We start with a nanobody of 125 residues, positioned against its target, a nitroreductase domain-containing protein from Fibrobacter. Every structure and binding effect we discuss is a model's prediction, and none is an experimental finding.

Here is the target: MKLKTFLALALACCTFAFATAKPELAKTIKFDAPPKALKTDVMDALQNRKSAQGFTEKVVSYKEIGNILWAANGINRPETGHRTAPSALNKQDVDLYVFTTQAAYKYDPKAHAMNLVVEGDNRALFTERMKTPVIILLVSDVSKFTRGDAESQKMTGAMDAGIVSENISIYCAGAKIDTRVRASMDKTGLQKLLGLNEKQIPMLNHAVGYEK

And here is the starting design: EVQLLESGGGEVQPGGSLRLSCAASGFRLRFSFVSWYRQAPGKQREWVSTILVLDGTEYAESVKGRFTISRDNAKNTLYLQMSSLRAEDTAVYYCAKPEKNNVYGFKKASDMAYWGQGTLVTVKP

Folding the sequences together gives this model.
Amino acid sequence: MKLKTFLALALACCTFAFATAKPELAKTIKFDAPPKALKTDVMDALQNRKSAQGFTEKVVSYKEIGNILWAANGINRPETGHRTAPSALNKQDVDLYVFTTQAAYKYDPKAHAMNLVVEGDNRALFTERMKTPVIILLVSDVSKFTRGDAESQKMTGAMDAGIVSENISIYCAGAKIDTRVRASMDKTGLQKLLGLNEKQIPMLNHAVGYEK
Amino acid sequence: EVQLLESGGGEVQPGGSLRLSCAASGFRLRFSFVSWYRQAPGKQREWVSTILVLDGTEYAESVKGRFTISRDNAKNTLYLQMSSLRAEDTAVYYCAKPEKNNVYGFKKASDMAYWGQGTLVTVKP
Repeated sequence: MKLKTFLALALACCTFAFATAKPELAKTIKFDAPPKALKTDVMDALQNRKSAQGFTEKVVSYKEIGNILWAANGINRPETGHRTAPSALNKQDVDLYVFTTQAAYKYDPKAHAMNLVVEGDNRALFTERMKTPVIILLVSDVSKFTRGDAESQKMTGAMDAGIVSENISIYCAGAKIDTRVRASMDKTGLQKLLGLNEKQIPMLNHAVGYEK
Repeated sequence: EVQLLESGGGEVQPGGSLRLSCAASGFRLRFSFVSWYRQAPGKQREWVSTILVLDGTEYAESVKGRFTISRDNAKNTLYLQMSSLRAEDTAVYYCAKPEKNNVYGFKKASDMAYWGQGTLVTVKP
């Protein structure tokens, strides 16, 4: 018994030592509160805003990701649950997903956190090169709209996504982070990957990173 | 590191039922695509079913309506509930995992990177 137990422990120790290079991904990444101010003002951000032409492999920190997500569609009135982005009839239809080299996550505005949805690098679904460090997907859940037909609800969701997208662009310009918005992506593949239904519609995506 | 271990195979009469289990380790089932395949004697491995994240499911046409894929994330275990079994369902059943999740790459054996040893299901003629 002792020799068999020792051999099993020795094999487990050797296997464990060889397998320690890749830690398990956290289920939830909580973000610090966003800063009260940037050194740049809104006019500087508007002046400097541009669509990035490419990205280096420089890491976008979780701190920066959290700040971008809050600026995009975070809760800025905790007592009422109002968001940084307006939406049609305050339906708050736009959800944010974050794609990294390691996984896709969903933003939780109430917790100011993002939760793991699926492991693996699925950035190819955005038809981007694999070198874009972070992609933020804007999904409108048009099932939240109670008026209009399916086409008008899709249009309303697209307008709400555009508002969220411009918050990302202006914040990134002010924070000196590079970004590019696109509508092109594999929408069906993204819905399957993330377990979305047909009323949860990928509208826009933002590549996020650093040109230099 | 990734390991898959099937159990629950056996002999059953036509029209009978079995439940297969696949104990997974080295990864979390909840965040991965995981599949059942089967191999009848003298045939190639054939895709049976896949469970996606948030419990989306897909089935081969030959088993649709008769087989149900599911999982228990707390036990990290995949299941295949088989009912209305037929002689042509006789096969060694495998659970399998790709190296990376791919929504268009889970229905061919060549898409899979990790395999269990299999469990034999025999349906009497």

We number each chain sequentially, without an antibody numbering scheme. All three binding loops take part. In CDR1, Arg28 forms salt bridges with the target's Glu24 and Glu119, while Phe31 lies along a target strand. CDR2 sets hydrophobic side chains against that strand and a nearby helix, and its Glu58 pairs with the target's Lys192. From CDR3, Asn101 meets the strand, while Val103 and Tyr104 meet the helix.

Each trial makes a mutation in the best design so far, which we call the template, and is judged against it.

## Trial 1: L54T

Leu54, in CDR2, rests against the target's Gly195, just past the helix. We make a change to the binder, L54T, and the predicted outcome for binding is a steep decline. The variant cannot be placed reliably on the target. Threonine is shorter and branches close to the backbone, so it may lack the necessary reach. We keep the template.

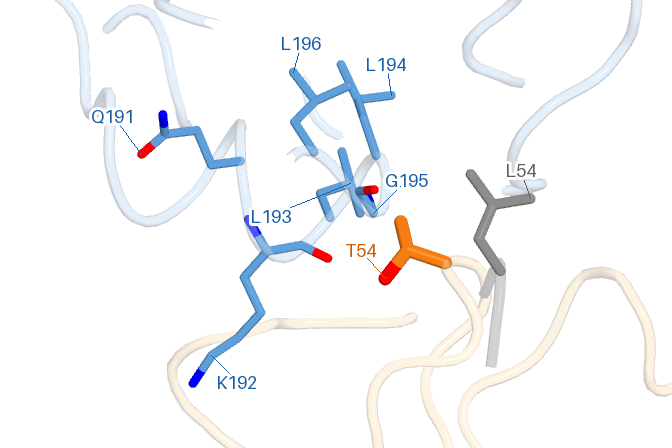
L54T is laid onto the template's pose, with the old side chain gray, the new one orange, and target residues Gln191 to Leu196 blue. Throughout, dashed lines are the polar contacts of just the one model drawn; the text follows the consensus of the predictions, so the two can differ.

## Trial 2: V53D

Next door, the binder's Val53 touches Val118 and Leu194 of the target. We change it by V53D, and what follows is a severe impairment of modelled binding. No dependable arrangement of the complex emerges. The likely trouble is that a carboxylate must shed water to sit between two hydrophobic side chains, with no positive charge to compensate. Valine stays.

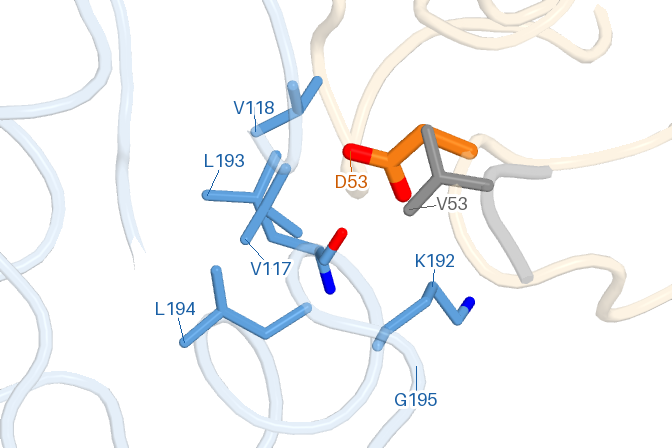
V53D is overlaid on the template's pose, among target residues including Val118 and Leu194.

## Trial 3: E58T

Now take Glu58 in CDR2, with its salt bridge to the target's Lys192. Under E58T, binding is predicted to be far worse, and the binder's position becomes uncertain. Threonine is short and neutral, so losing the ion pair is a reasonable explanation. We retain glutamate.

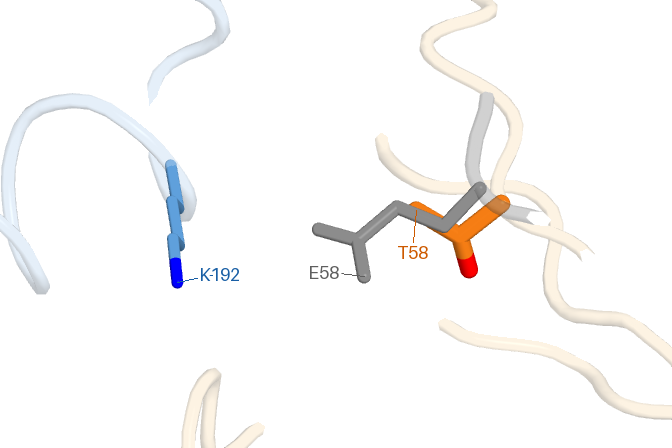
E58T is shown with the target's Lys192.

## Trial 4: L54S

We return to the binder's Leu54 and its contact with target Gly195. When L54S is modelled, the complex is strongly destabilized, leaving no trustworthy contacts to inspect. Serine, like threonine, is shorter than leucine, which again suggests that length matters here. The template stands.

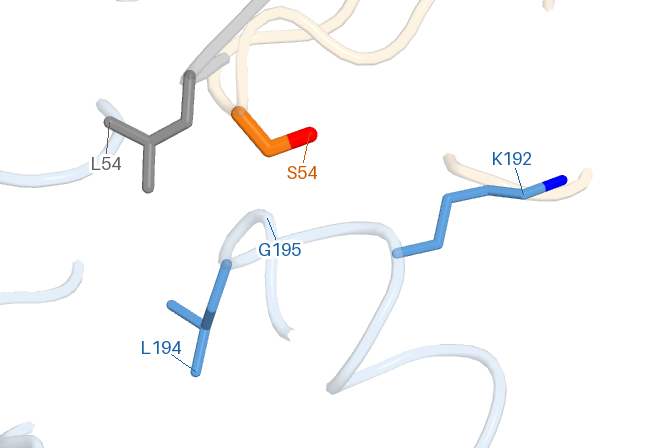
L54S is superimposed on the template's pose beside target Lys192, Leu194 and Gly195.

## Trial 5: Y104T

Over in CDR3, Tyr104 lies against the target's Asp186 and Gly189, hydrogen bonding to the aspartate and to the glycine's backbone. Our mutation is Y104T, and the computed outcome is a large decline in binding. The model cannot settle on a placement. Threonine keeps a hydroxyl, but probably holds it too close to the backbone to reach those partners. Tyrosine remains.

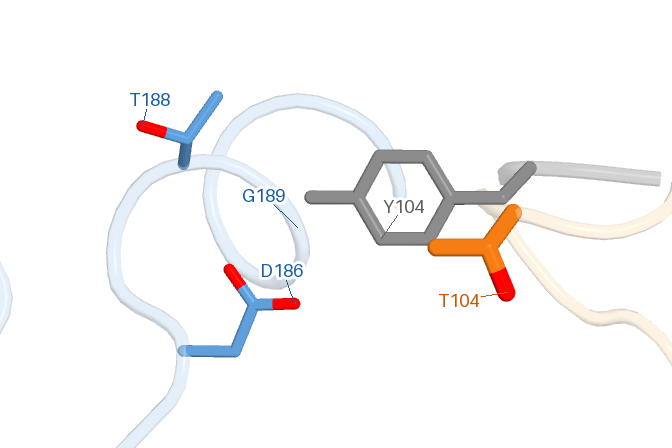
Y104T appears with target Asp186, Thr188 and Gly189.

## Trial 6: Y104V

The binder is next changed by Y104V, putting a purely hydrophobic side chain where the ring meets target Asp186 and Gly189. What follows for predicted binding is a major impairment, with no convincing bound arrangement. Valine's side chain cannot hydrogen bond, and presumably covers too little surface to stand in for the ring. We set it aside.

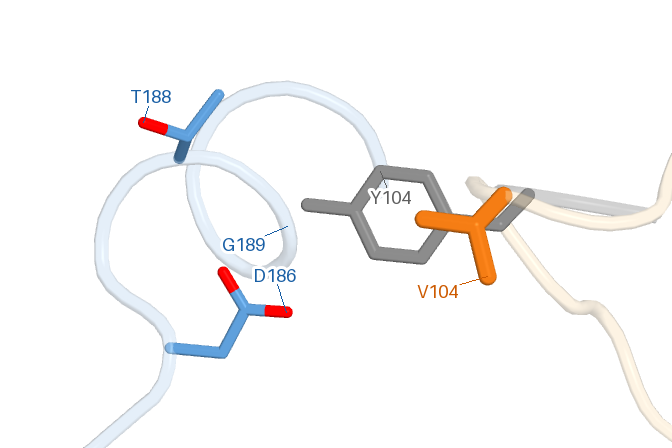
Y104V is drawn beside the target's Asp186, Thr188 and Gly189.

## Trial 7: Y104R

The same tyrosine has an acidic partner in target Asp186, and Y104R introduces a long, positively charged side chain. Under this mutation, binding is expected to be much worse. The docking is too uncertain to establish any salt bridge. Complementary charge on a flexible chain apparently cannot replace a rigid ring carrying a hydroxyl. The template is unchanged.

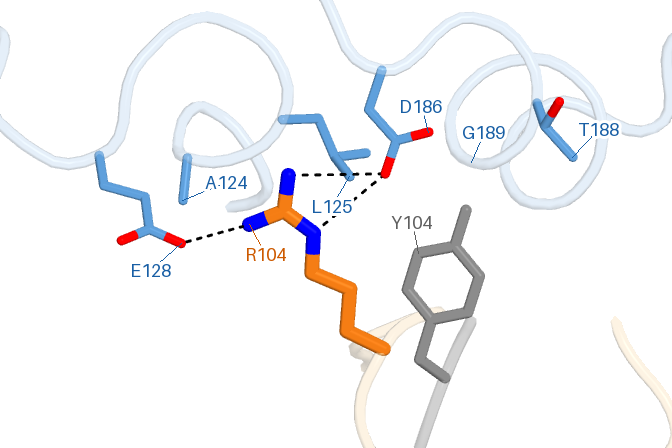
Y104R is shown among target residues including Leu125, Glu128, Asp186 and Gly189.

## Trial 8: Y104A

Y104A trims the binder's side chain to a methyl group, removing the ring that touches target Asp186 and Gly189. When this is modelled, the complex is greatly destabilized and has no well-defined geometry. Alanine is unlikely to clash with anything, so we can infer that tyrosine itself contributes something useful. We keep it.

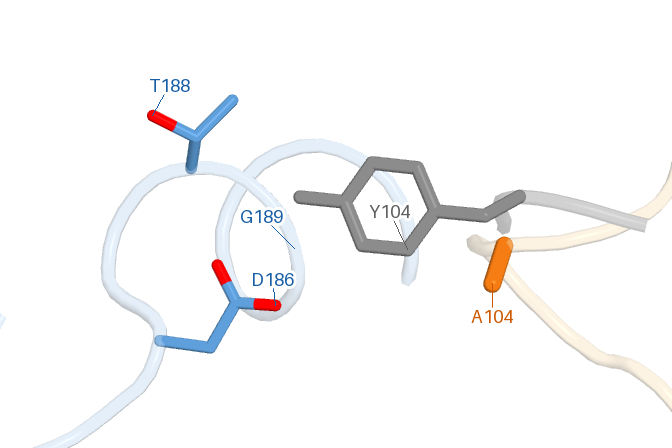
Y104A is seen with Asp186, Thr188 and Gly189 of the target.

## Trial 9: Y104P

At that same contact with target Asp186 and Gly189, we make the mutation Y104P. The predicted outcome for binding is a sharp decline, and the binder finds no clear seat. Proline lacks both the aromatic surface and the hydroxyl, and its constrained backbone may also distort CDR3. It is not carried forward.

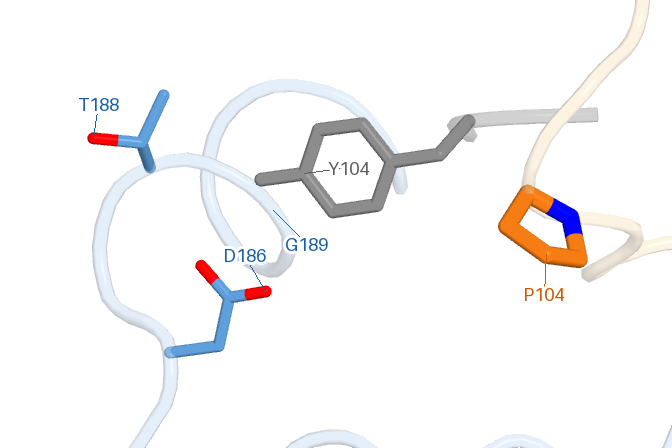
Y104P is laid onto the template's pose near target Asp186, Thr188 and Gly189.

## Trial 10: E58D

Back at the salt bridge to target Lys192, the binder is changed by E58D, which preserves the charge and removes one methylene. What follows is a heavy impairment of computed binding, without a reliable placement. Taken with E58T, this suggests that charge alone is insufficient, and that the carboxylate needs glutamate's length to meet the lysine. Glu58 stays.

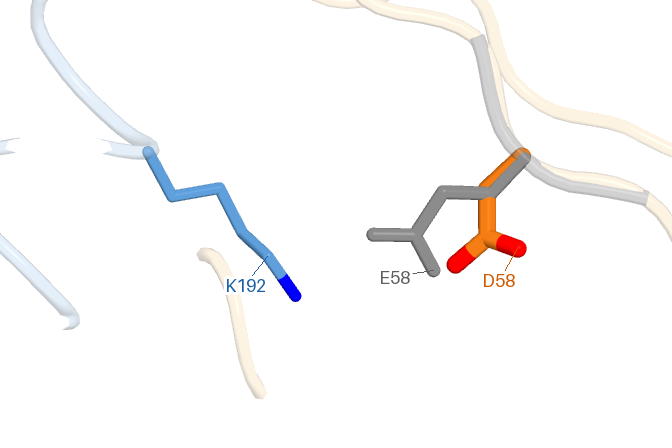
E58D is overlaid on the template's pose next to target Lys192.

## Trial 11: R30E

Arg30, in CDR1, has no persistent contact with the target, and R30E reverses its charge. Under this mutation, predicted binding is far better. The new Glu30 forms a salt bridge with the target's Lys27. Arginine near that lysine may be mildly repelled, so the reversal plausibly removes a penalty while adding an attraction. This variant becomes the template.

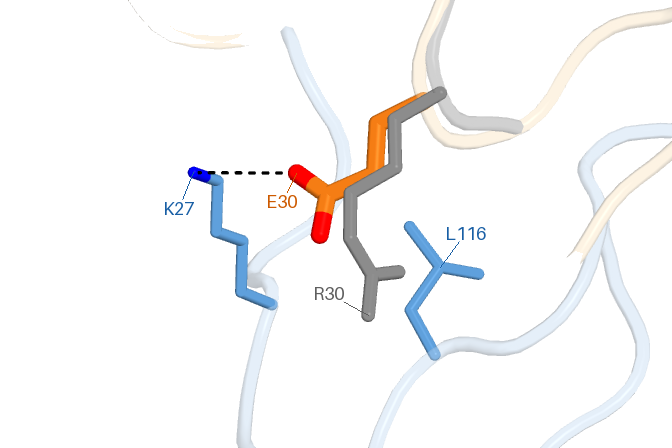
R30E is shown with the target's Lys27 and Leu116.

## Trial 12: R28T

In this template, Arg28 of CDR1 leans on the target's Glu24, hydrogen bonds to the backbone of Leu25, and forms a salt bridge with Glu119. When R28T is modelled, the complex is destabilized. Thr28 makes a hydrogen bond to Glu24, but the other interactions disappear. A short, neutral residue probably cannot link the target's loop and strand as arginine does. We keep Arg28.

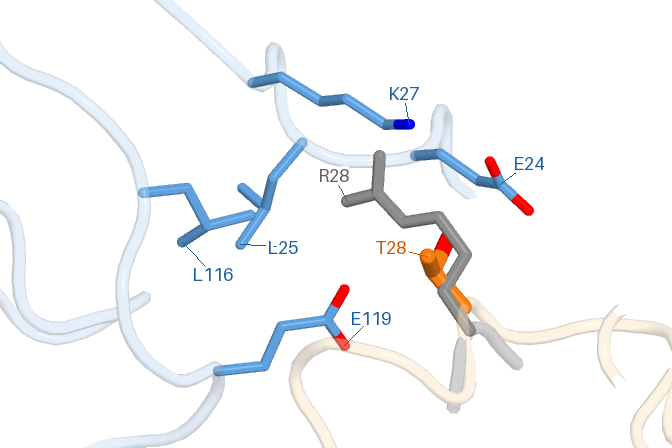
R28T appears among target residues including Glu24, Leu25 and Glu119.

## Trial 13: Y104D

The binder's Tyr104 still touches target Asp186 and hydrogen bonds to it. We make the mutation Y104D, and the outcome is a large decline in predicted binding. No credible bound geometry remains. Aspartate may repel Asp186, although loss of the tyrosine side chain is the simpler explanation, since every replacement here fares badly. The template holds.

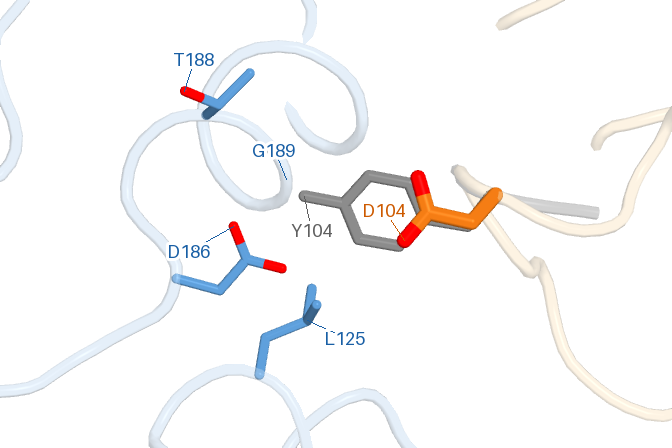
Y104D is drawn with target Leu125, Asp186, Thr188 and Gly189.

## Trial 14: F31L

Phe31, in CDR1, nestles against the target's Lys27 and the strand from Leu116 to Glu119, and its backbone hydrogen bonds to that of Glu119. The binder is changed by F31L, and a severe impairment of modelled binding follows. We cannot say where this variant sits. Leucine is hydrophobic too, so the site seems to need the broad, flat ring. Phenylalanine stays.

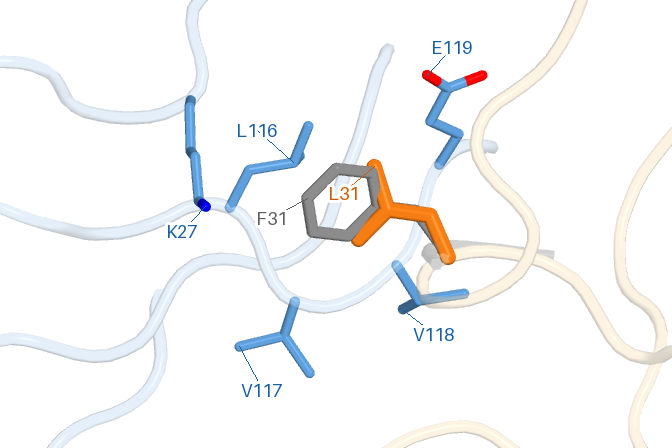
F31L is shown with target Lys27 and Leu116 through Glu119.

## Trial 15: F31D

F31D replaces that same ring, lying against target Lys27 and the strand, with a small acid. Under this mutation, binding is computed to be far worse, and the placement is unresolved. Any attraction to the lysine apparently fails to repay the lost aromatic surface, and target Glu119 may add repulsion. We again keep Phe31.

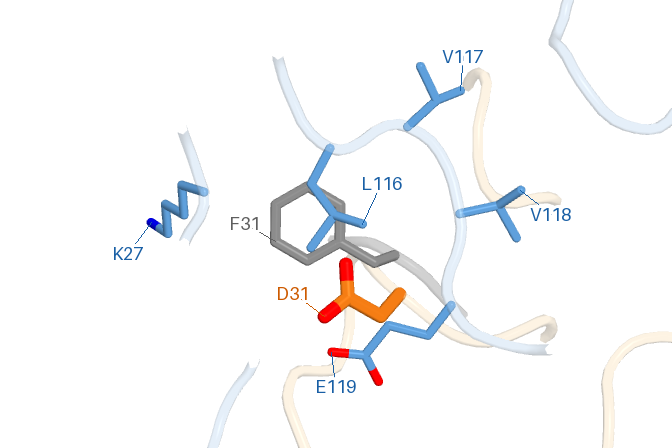
F31D is superimposed on the template's pose beside target Lys27 and Leu116 through Glu119.

## Trial 16: L54Q

In the current template, Leu54 of CDR2 only grazes the target's Leu194. When L54Q is modelled, the complex is strongly stabilized. Gln54 brushes target Val117, Leu194 and Gly195, and elsewhere the binder's Asn101 gains a backbone hydrogen bond to target Asn122.

Glutamine offers a polar tip with more reach than serine or threonine, which may suit this spot, although those two were tried on an earlier template. Such light contacts do not fully explain so large a gain. The new template carries both R30E and L54Q.

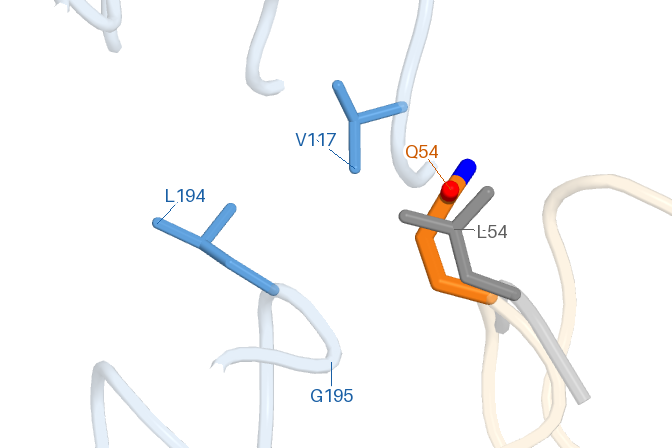
L54Q appears with the target's Val117, Leu194 and Gly195.

## Trial 17: S32N

Ser32, in CDR1, makes only glancing contact with target Glu119. We make the mutation S32N, and the predicted outcome for binding is an improvement. Asn32 sits more fully against Glu119, probably because the larger side chain closes a gap while staying polar beside the acid. We carry it forward.

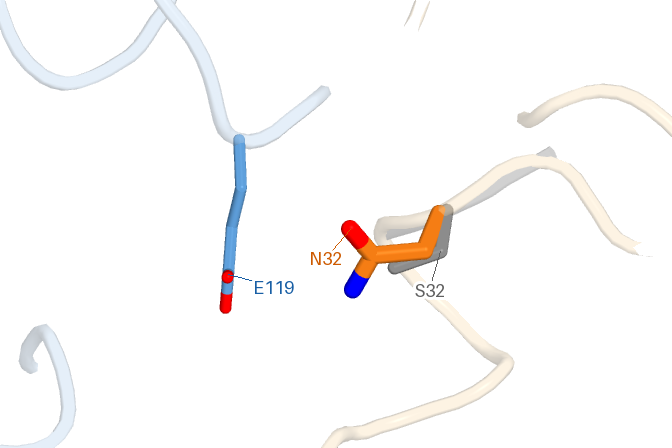
S32N is shown beside the target's Glu119.

## The resulting design

The best design in this series combines R30E, L54Q and S32N. It is predicted to bind far better than the start, and its interface is modelled with confidence.

Here is its sequence: EVQLLESGGGEVQPGGSLRLSCAASGFRLEFNFVSWYRQAPGKQREWVSTILVQDGTEYAESVKGRFTISRDNAKNTLYLQMSSLRAEDTAVYYCAKPEKNNVYGFKKASDMAYWGQGTLVTVKP

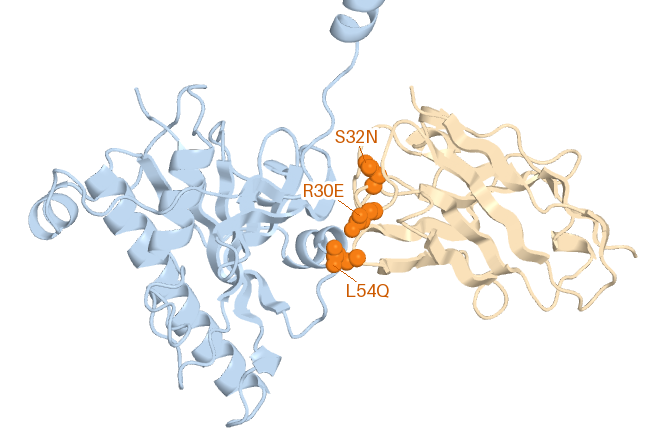
The whole final complex is shown with the target pale blue, the binder pale orange, and the side chains changed by R30E, L54Q and S32N as orange spheres.

So what does this target want from a binder? The predictions favor matched charges on side chains long enough to meet their partners: Arg28 for the target's Glu24 and Glu119, Glu30 for its Lys27, and Glu58 for its Lys192. They favor aromatic rings in two places, with Phe31 along the target strand and Tyr104 hydrogen bonding to target Asp186. They also favor hydrophobic Val53 against target Val118, and the neutral amides Asn32 and Gln54 beside target Glu119 and Leu194, respectively. The binder's Phe33, Leu52, Asn101 and Val103 make contacts too, but these trials do not test them.

As for what to avoid, the predictions argue against shortening the binder's side chains at 28, 54 or 58, putting an acid at 53 or arginine at 30, and giving up either ring. Even a swap that looks conservative, such as E58D or F31L, is predicted to cost a great deal, so attend to length and shape as closely as to charge.